# Substitutions in a minibinder against a peptidase A2 domain-containing protein

The target is a bacterial peptidase A2 domain-containing protein.

Target sequence: MKFKYSQYPTPDGASLYRPSIPITFQNGSKSITVEALIDSGADFTVLPIEIAGVLGIKLNIKNKESFQGAGGNPFNVYPSPTKLEHILRQDGFRPINWKANVYFAESQPMILLGNKGFLDQFEIRLRGKQREIEIVR

Starting binder sequence: GKQTITIDFDKKESAFRRRVIDLASAILDGGDVKVIIKDENGKKSKEEIYELIEKYLKYFDLTDEEIEKIIEFIRNN

The two are predicted to dock like this:
């Protein structure tokens, strides 16, 4: 499967590009497709807590953890209570499904695909000159 | 001593979320706790404050009775 980098604006009006892909998260009959950043600097997949609400996932207040953000500022997270279904789709390809735990962030808005539960499932090629992502099982 | 938990609505909504969880844990554990709600800018009614707290608590594995207990504790301040 091949994906293009996503374009995003910067404060000075220039465009930057990042390796984001569309990914579907599913809990039972509930699902959501989001644009998620491939982040080799993240230890785990991190989702905004609002996505737990969309998926009908209830979090345990006693399982609060603290992650380090960029620049060293900590933020609070809650682990998914069970492994969450991930679905990677592209027209013309058989969907790829796998289950992995994720963390829900109480205030961090980024959707990050990290080392454990994503990068450890695939061979990922980031072609910065072509702004292309290739995902290989 | 009595634990005091301050929830400050003069800051961005994301800033108070941690304190809401600290408060919820303390109330449900039967702790001796005092709540202080700060909204010095007067931007939110009391009902809006309770709705924001309740909305955030609904992300967690809490019964409706547990959530109601927390909100009633805050109302009776």
């Amino acid at each position: 499967m091949k994906f293009k980098y996503s374009q995003y604006p910067t404060p000075d009006g220039a465009s930057l590009y990042r390796p984001s892909i569309p990914i579907t998260f599913q809990n039972g009959s509930k699902s959501i497709t989001v644009e998620a950043l491939i982040d080799s600097g993240a230890d785990f997949t991190v989702l905004p807590i609002e996505i737990a609400g969309v998926l009908g996932i209830k979090l345990n207040i006693k399982n609060k953890e603290s992650f380090q953000g960029a620049g060293g500022n900590p933020f609070n997270v809650y682990p998914s209570p069970t492994k969450l279904e991930h679905i990677l789709r592209q027209d013309g390809f058989r969907p790829i499904n796998w289950k992995a735990n994720v963390y829900f962030a109480e205030s961090q808005p980024m959707i990050l695909l990290g080392n454990k539960g994503f990068l450890d499932q695939f061979e990922i090629r980031l072609r910065g000159k072509q702004r292309e992502i290739e995902i290989v099982r | 001593g009595k634990q005091t938990i301050t929830i400050d609505f003069d800051k961005k909504e994301s800033a108070f979320r941690r304190r809401v969880i600290d408060l919820a844990s303390a109330i449900l554990d039967g702790g001796d706790v005092k709540v202080i709600i700060k909204d010095e800018n007067g931007k939110k009614s009391k009902e809006e404050i309770y709705e924001l707290i309740e909305k955030y608590l609904k992300y967690f594995d809490l019964t409706d009775e547990e959530i109601e207990k927390i909100i009633e504790f805050i109302r009776n301040n």

All structures here are computer models, and effects on binding are predicted from them rather than measured.

## 1. S14N+R17E+F60D

In the starting binder, the current lead, Ser14 rests against target Ser107. Binder Arg17 forms a salt bridge with target Glu50, and packs against target Glu106 while hydrogen-bonding to its backbone. Binder Phe60 lies against target Ile49, Leu59, Ile61 and Tyr78.

With S14N+R17E+F60D present, the binder's predicted hold loosens greatly, and no reliable bound arrangement emerges. Placing carboxylates beside glutamates and against a hydrophobic patch is probably costly, though the individual effects cannot be separated.

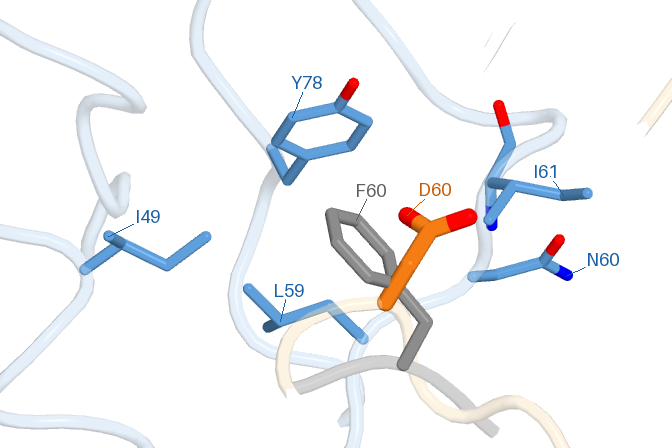
F60D, with the variant overlaid on the earlier design's pose, showing the old side chain in gray, the new in orange, and target Ile49, Leu59, Ile61 and Tyr78 in blue. The close-ups each come from a single predicted structure, whose polar contacts are dashed; the description keeps to bonds found in a majority of the models.

## 2. R18L+Y59V+F60I

Besides Phe60, this variant replaces binder Arg18, which grazes target Lys64, Asn76 and Glu106, and binder Tyr59. The tyrosine covers target Ile49, Glu50 and Gly53 and shares a backbone hydrogen bond with target Leu59.

Once these substitutions are made, the binder is expected to grip far more loosely than the current lead. Its placement becomes uncertain. Valine and isoleucine are hydrophobic, but may be too small to replace the broad aromatic rings.

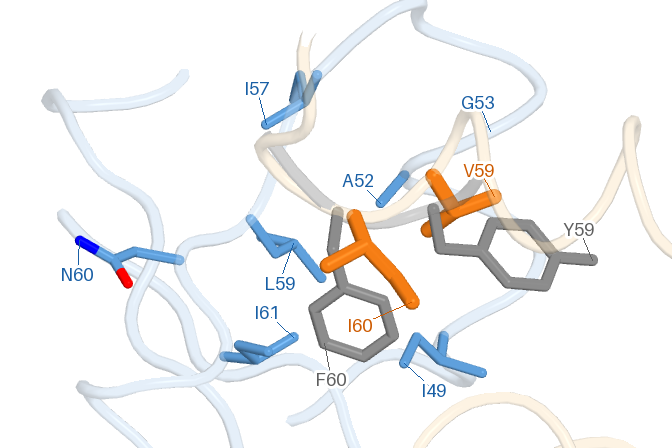
Y59V+F60I near target Ile49, Gly53, Leu59 and Ile61.

## 3. I21L+Y56R+Y59T

Binder Ile21 touches target Ile61, while binder Tyr56 contacts target Ile49 and hydrogen-bonds to target Glu106. Both change along with Tyr59.

For this variant, predicted affinity declines sharply, and the model cannot settle on a complex. Loss of the Tyr59 ring, shared with the previous variant, is a plausible but unisolated cause.

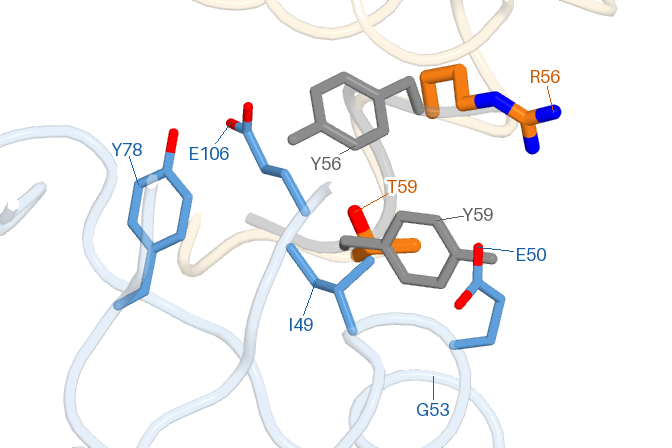
Y56R+Y59T near target Ile49, Glu50, Gly53 and Glu106.

## 4. L62F

Binder Leu62, in a loop, only brushes target Ile61.

The binder carrying L62F underperforms the current lead in predicted binding. Phenylalanine makes fuller contact with Ile61, but the salt bridge from binder Asp22 to target Lys64 disappears. The larger ring may gain its packing by disturbing the surrounding fit.

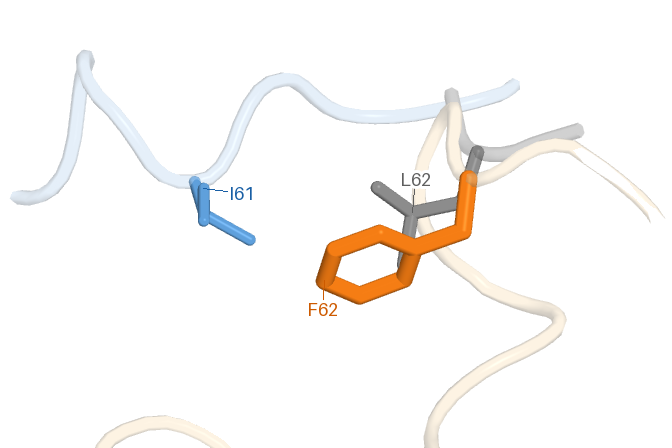
L62F beside target Ile61.

## 5. D61E

Binder Asp61 forms a backbone-to-backbone hydrogen bond with target Leu59.

With D61E in place, the modelled hold stays about the same. The bond persists, as might be expected when only the side chain lengthens. The current lead keeps its aspartate.

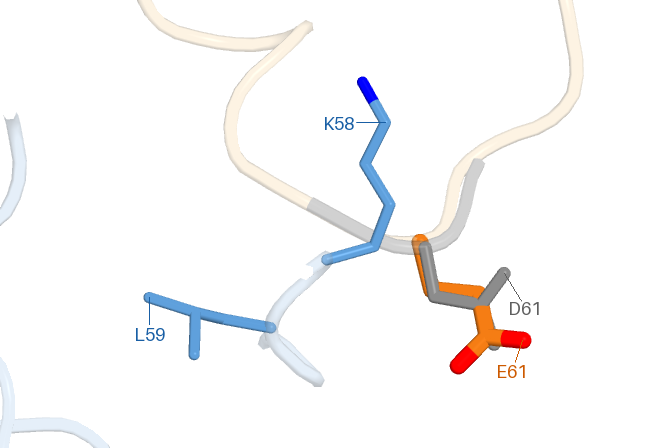
D61E beside target Lys58 and Leu59.

## 6. I21T+Y56F+K58L

This variant alters binder Ile21, which contacts target Ile61, and Tyr56, which contacts target Ile49 and Glu106. It also replaces binder Lys58, whose backbone hydrogen-bonds to the target's own Lys58.

Once all three are made, the predicted grip is about as tight as the current lead's, and none is retained. Thr21 still touches Ile61 and adds a hydrogen bond to target Lys64. Phe56 keeps only packing against Glu106, to which the backbone of binder Arg18 now bonds. Leu58 preserves its backbone bond. Gains and losses may roughly cancel.

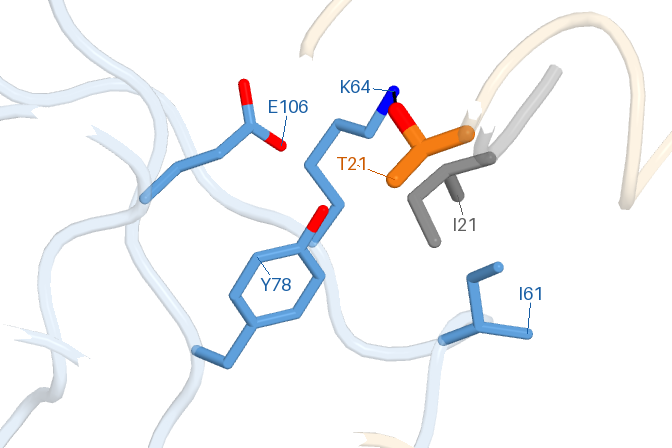
I21T among target Ile61, Lys64, Tyr78 and Glu106.

## 7. R18S+K58D+F60I

Here the binder's lightly engaged Arg18 and backbone-bonded Lys58 change together with Phe60, which covers the target's hydrophobic patch.

For this variant, computed affinity falls steeply despite new polar contacts. Ser18 hydrogen-bonds to target Glu106, and Asp58 adds a salt bridge to target Lys58. Ile60, however, reaches only target Ile61, and binder Tyr56 loses its contacts with target Ile49 and Glu106. Exposed polar pairs probably cannot repay the lost hydrophobic packing.

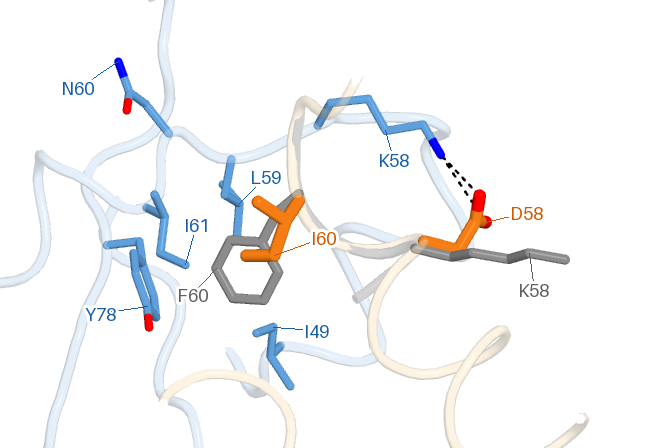
K58D+F60I near target Ile49, Lys58, Leu59, Ile61 and Tyr78.

## 8. S14I+R17A+Y59N

Binder Ser14 contacts target Ser107, Arg17 engages target Glu50 and Glu106, and Tyr59 lies over the target helix bearing Ile49 and Gly53.

Carrying these substitutions, the binder falls far short of the current lead in predicted binding. No dependable complex is found. Alanine cannot form the salt bridge and asparagine offers little nonpolar surface, so either loss could contribute.

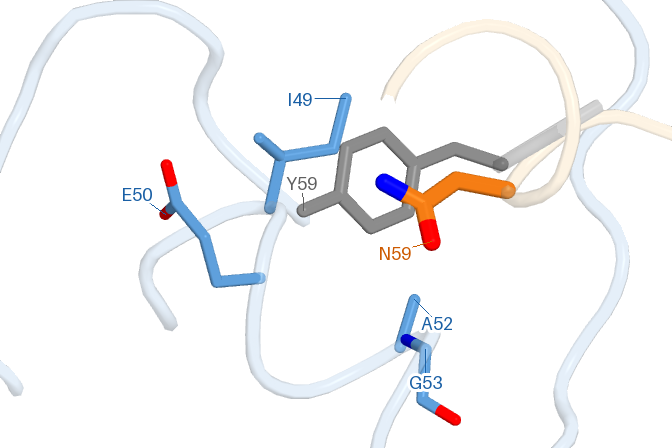
Y59N near target Ile49, Glu50 and Gly53.

## 9. R17Q+K58F+Y59R

Binder Arg17 and Tyr59, both in contact with target Glu50, change together with the backbone-bonded binder Lys58.

With this set present, the predicted hold loosens drastically, and the binder has no well-defined position. Moving the positive charge from position 17 to 59 does not appear to preserve recognition, although Phe58 may also play a part.

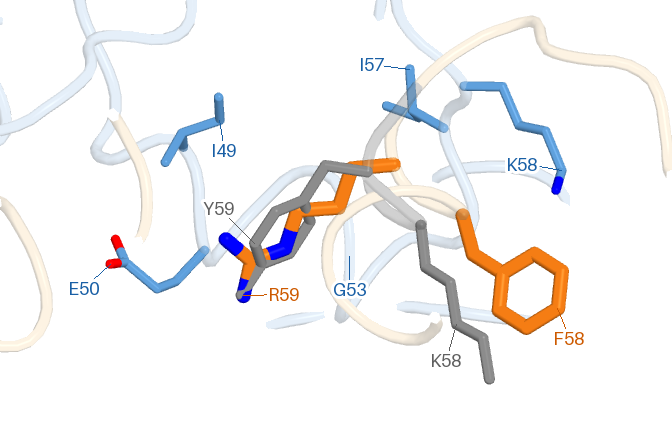
K58F+Y59R near target Ile49, Glu50, Gly53 and Lys58.

## 10. Y56F+Y59L+F60W

The binder's Tyr56, Tyr59 and Phe60 all touch target Ile49, and each is exchanged for another hydrophobic residue.

Once this is done, the modelled grip is much looser than the current lead's. Trp60 keeps the contacts of phenylalanine and adds target Asn60, but Phe56 disengages, and Leu59 of the binder merely skims target residues 57 to 59, without its backbone bond. Binder Arg17 loses its salt bridge and hydrogen bond, while binder Asp22 approaches the like-charged target Glu106. The binder seems to shift, suggesting that shape matters as well as hydrophobicity.

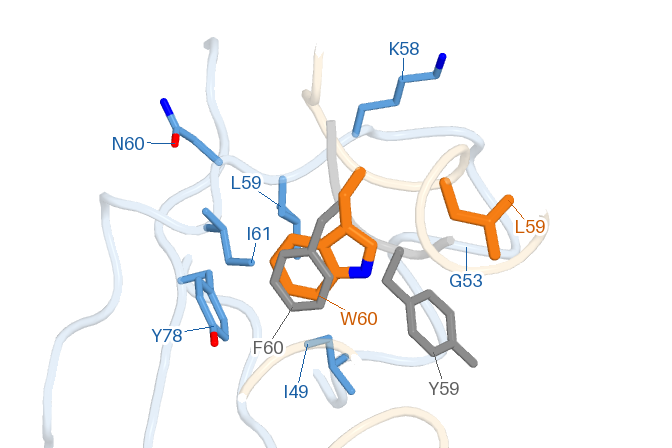
Y59L+F60W near target Ile49, Gly53, Leu59, Ile61 and Tyr78.

## 11. Y56F

Alone, this substitution removes the hydroxyl from binder Tyr56, which hydrogen-bonds to target Glu106 and touches target Ile49.

For the Y56F variant, predicted affinity holds steady, and the current lead stays. Phe56 leans on Glu106, which gains a hydrogen bond from the backbone of binder Arg18. The hydroxyl appears dispensable, so its removal alone is unlikely to explain the previous result.

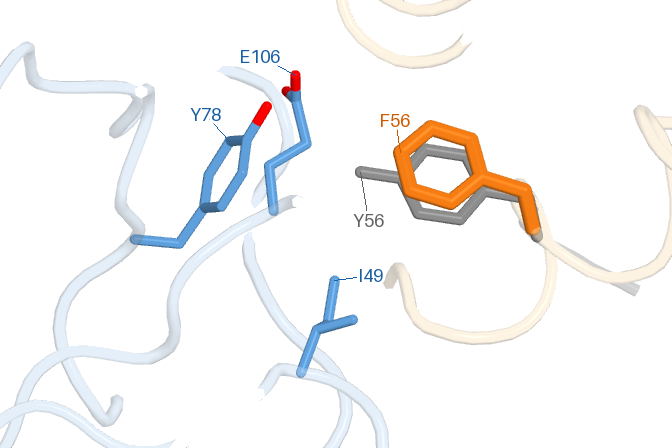
Y56F near target Ile49, Tyr78 and Glu106.

## 12. S25D

Binder Ser25, on the first helix, makes only glancing contact with target Ile61.

The binder with S25D roughly matches the current lead in computed binding, and the substitution is not kept. Binder Asp25 and Asp29 both form salt bridges with target Lys62. Such peripheral pairs may return little more than they cost in lost hydration.

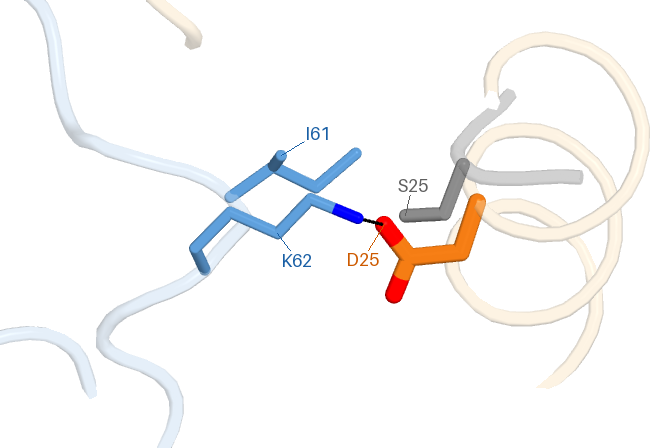
S25D beside target Ile61 and Lys62.

## 13. Y56M

A flexible thioether replaces the ring of binder Tyr56, which contacts target Ile49 and Glu106.

With Y56M present, the predicted hold is essentially unchanged, and the current lead stands. Met56 has no persistent target contact, and binder Phe60 leaves Ile49, but binder Arg18 and Ile21 settle against Glu106. The first helix may be compensating.

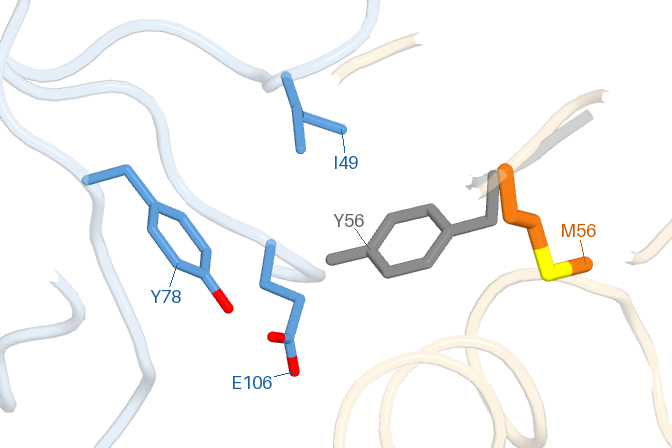
Y56M near target Ile49, Tyr78 and Glu106.

## 14. R17K

This substitution preserves the charge of binder Arg17, the partner of target Glu50 and Glu106.

Once R17K is made, the binder is predicted to grip far more loosely than the current lead. Lysine keeps the Glu50 salt bridge but neither packs against Glu106 nor bonds to its backbone. Charge alone therefore seems insufficient: arginine's flat guanidinium group, with its several hydrogen-bond donors, can serve both partners at once.

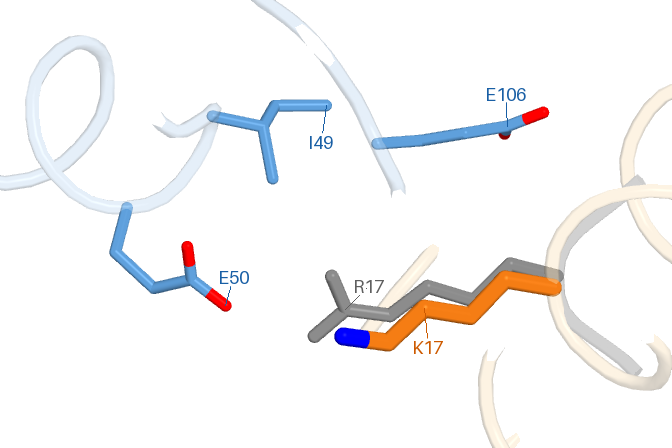
R17K near target Ile49, Glu50 and Glu106.

## 15. Y56H

Binder Tyr56, lying against target Ile49 and Glu106, becomes a smaller, polar ring.

For the Y56H variant, predicted affinity improves, and it becomes the current lead. His56 has no lasting contact with the target. Binder Arg17 now packs against Ile49 as binder Phe60 leaves it, and binder Arg18 and Ile21 meet Glu106. The first helix may seat better, but methionine produces much the same rearrangement without a gain, so the contacts explain this result only partly.

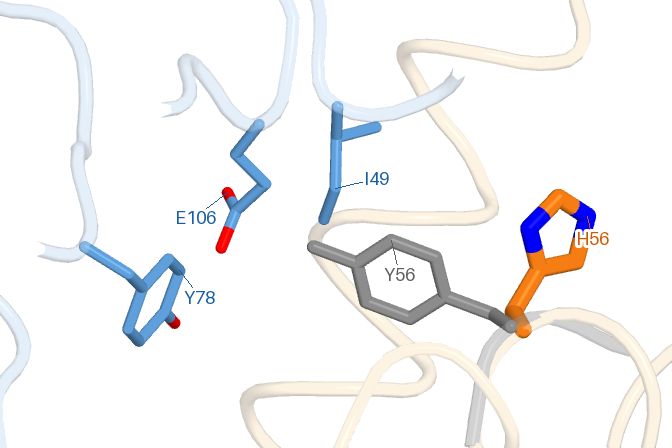
Y56H near target Ile49, Tyr78 and Glu106.

## 16. I5V+D8H+R18E

In the current lead, which now carries His56, Arg18 rests on target Glu106. Binder Ile5 and Asp8 lie on a strand that makes no regular contact with the target.

Carrying these substitutions, the binder underperforms the current lead in predicted binding. Val5 and His8 remain off the interface. Glu18 packs against target Glu106 and Ser107 and hydrogen-bonds to the serine, at the price of bringing like charges together. Either that repulsion or an effect of the strand substitutions on the fold could be responsible.

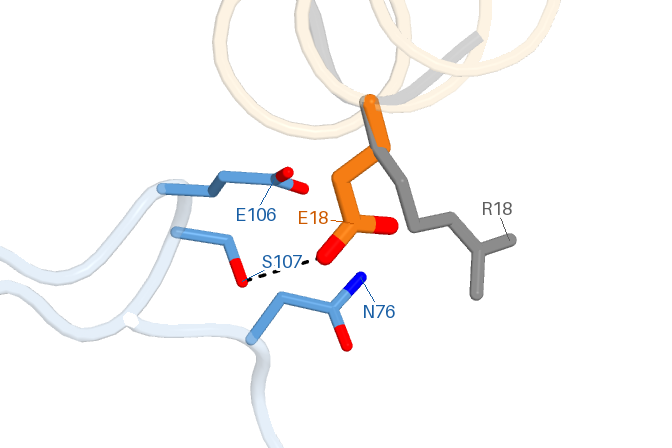
R18E near target Asn76, Glu106 and Ser107.

## 17. S14L+R18E+I21T

All three positions lie on the binder's first helix. Ser14 touches target Ser107, Arg18 touches target Glu106, and Ile21 touches target Ile61 and Glu106.

With this combination present, the predicted hold tightens, and the variant becomes the current lead. Leu14 stays against Ser107. Glu18 again sits near Glu106 and bonds to Ser107, but now also packs against target Asn76 and hydrogen-bonds to its backbone. Thr21 keeps its packing and hydrogen-bonds to Glu106. Binder His56 engages target Ile49 and bonds to Glu106 too, while the packing of binder Arg17 shifts from Ile49 to Glu106.

This network may outweigh the repulsion between the glutamates. No single substitution can take the credit, since R18E and I21T each also occur in a variant that brings no predicted gain.

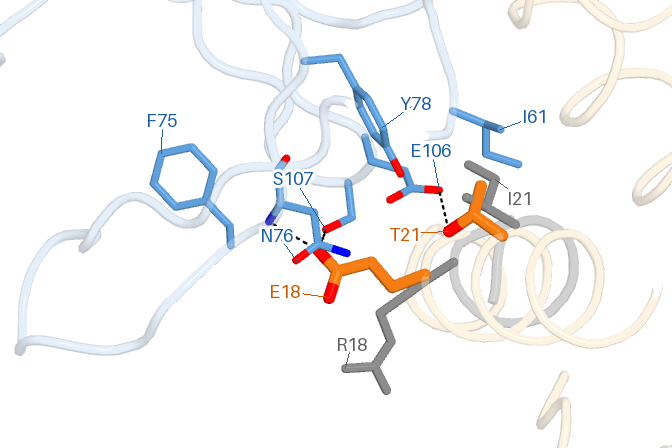
R18E+I21T near target Ile61, Asn76, Glu106 and Ser107.

## 18. F9T

Binder Phe9 sits in a loop and has no sustained contact with the target.

Once F9T is made, the expected grip is looser than the current lead's, and the substitution is dropped. Thr9 is also off the interface, yet binder His56 loses its packing against target Ile49. The effect is presumably indirect, perhaps because phenylalanine supports the binder's fold.

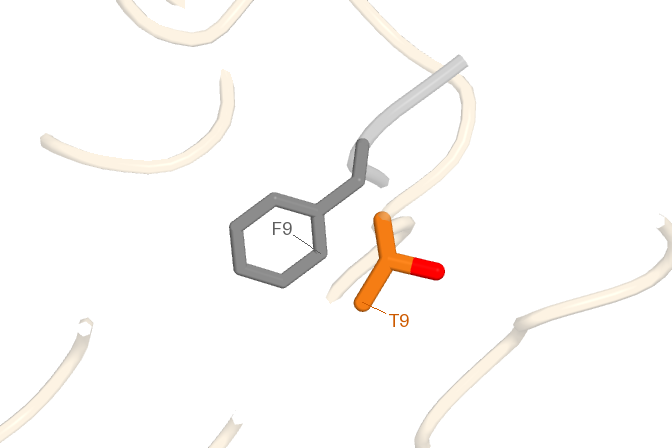
F9T, with no target residue near enough to be drawn.

## The resulting design

The best design overall is variant 17, which carries S14L+R18E+I21T+Y56H. It is predicted to bind better than the starting binder, and its interface is modelled with confidence.

Final binder sequence: GKQTITIDFDKKELAFRERVTDLASAILDGGDVKVIIKDENGKKSKEEIYELIEKHLKYFDLTDEEIEKIIEFIRNN

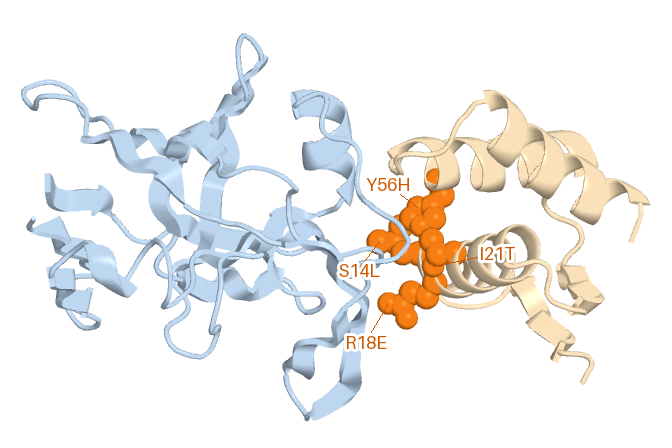
The final complex, with the target in pale blue, the binder in pale orange and the side chains that differ from the start as orange spheres.

## What the target wants from a binder

The predictions favor arginine at binder position 17, bridging target Glu50 and the backbone of Glu106; even lysine is a poor substitute. They also favor binder Tyr59 over target Ile49, Glu50 and Gly53, and binder Phe60 against target Ile49, Leu59, Ile61 and Tyr78. Every variant replacing either ring has far weaker predicted binding, though neither is changed alone. The backbone at binder positions 58, 59 and 61 supplies hydrogen bonds to target Lys58 and Leu59, and the side chains at 58 and 61 appear to allow some variation.

The modelled gains come around target Glu106. Histidine is preferred at binder position 56, and in its presence Leu14, Glu18 and Thr21 are favored as a set, adding hydrogen bonds to target Asn76, Glu106 and Ser107.

The predictions argue against shrinking the rings at binder positions 59 and 60, enlarging binder Leu62 to phenylalanine, or treating binder Phe9 as expendable because it lies off the interface. Extra salt bridges to target Lys62 bring no computed benefit, and peripheral charge pairs appear to be no replacement for the arginine and the aromatic packing.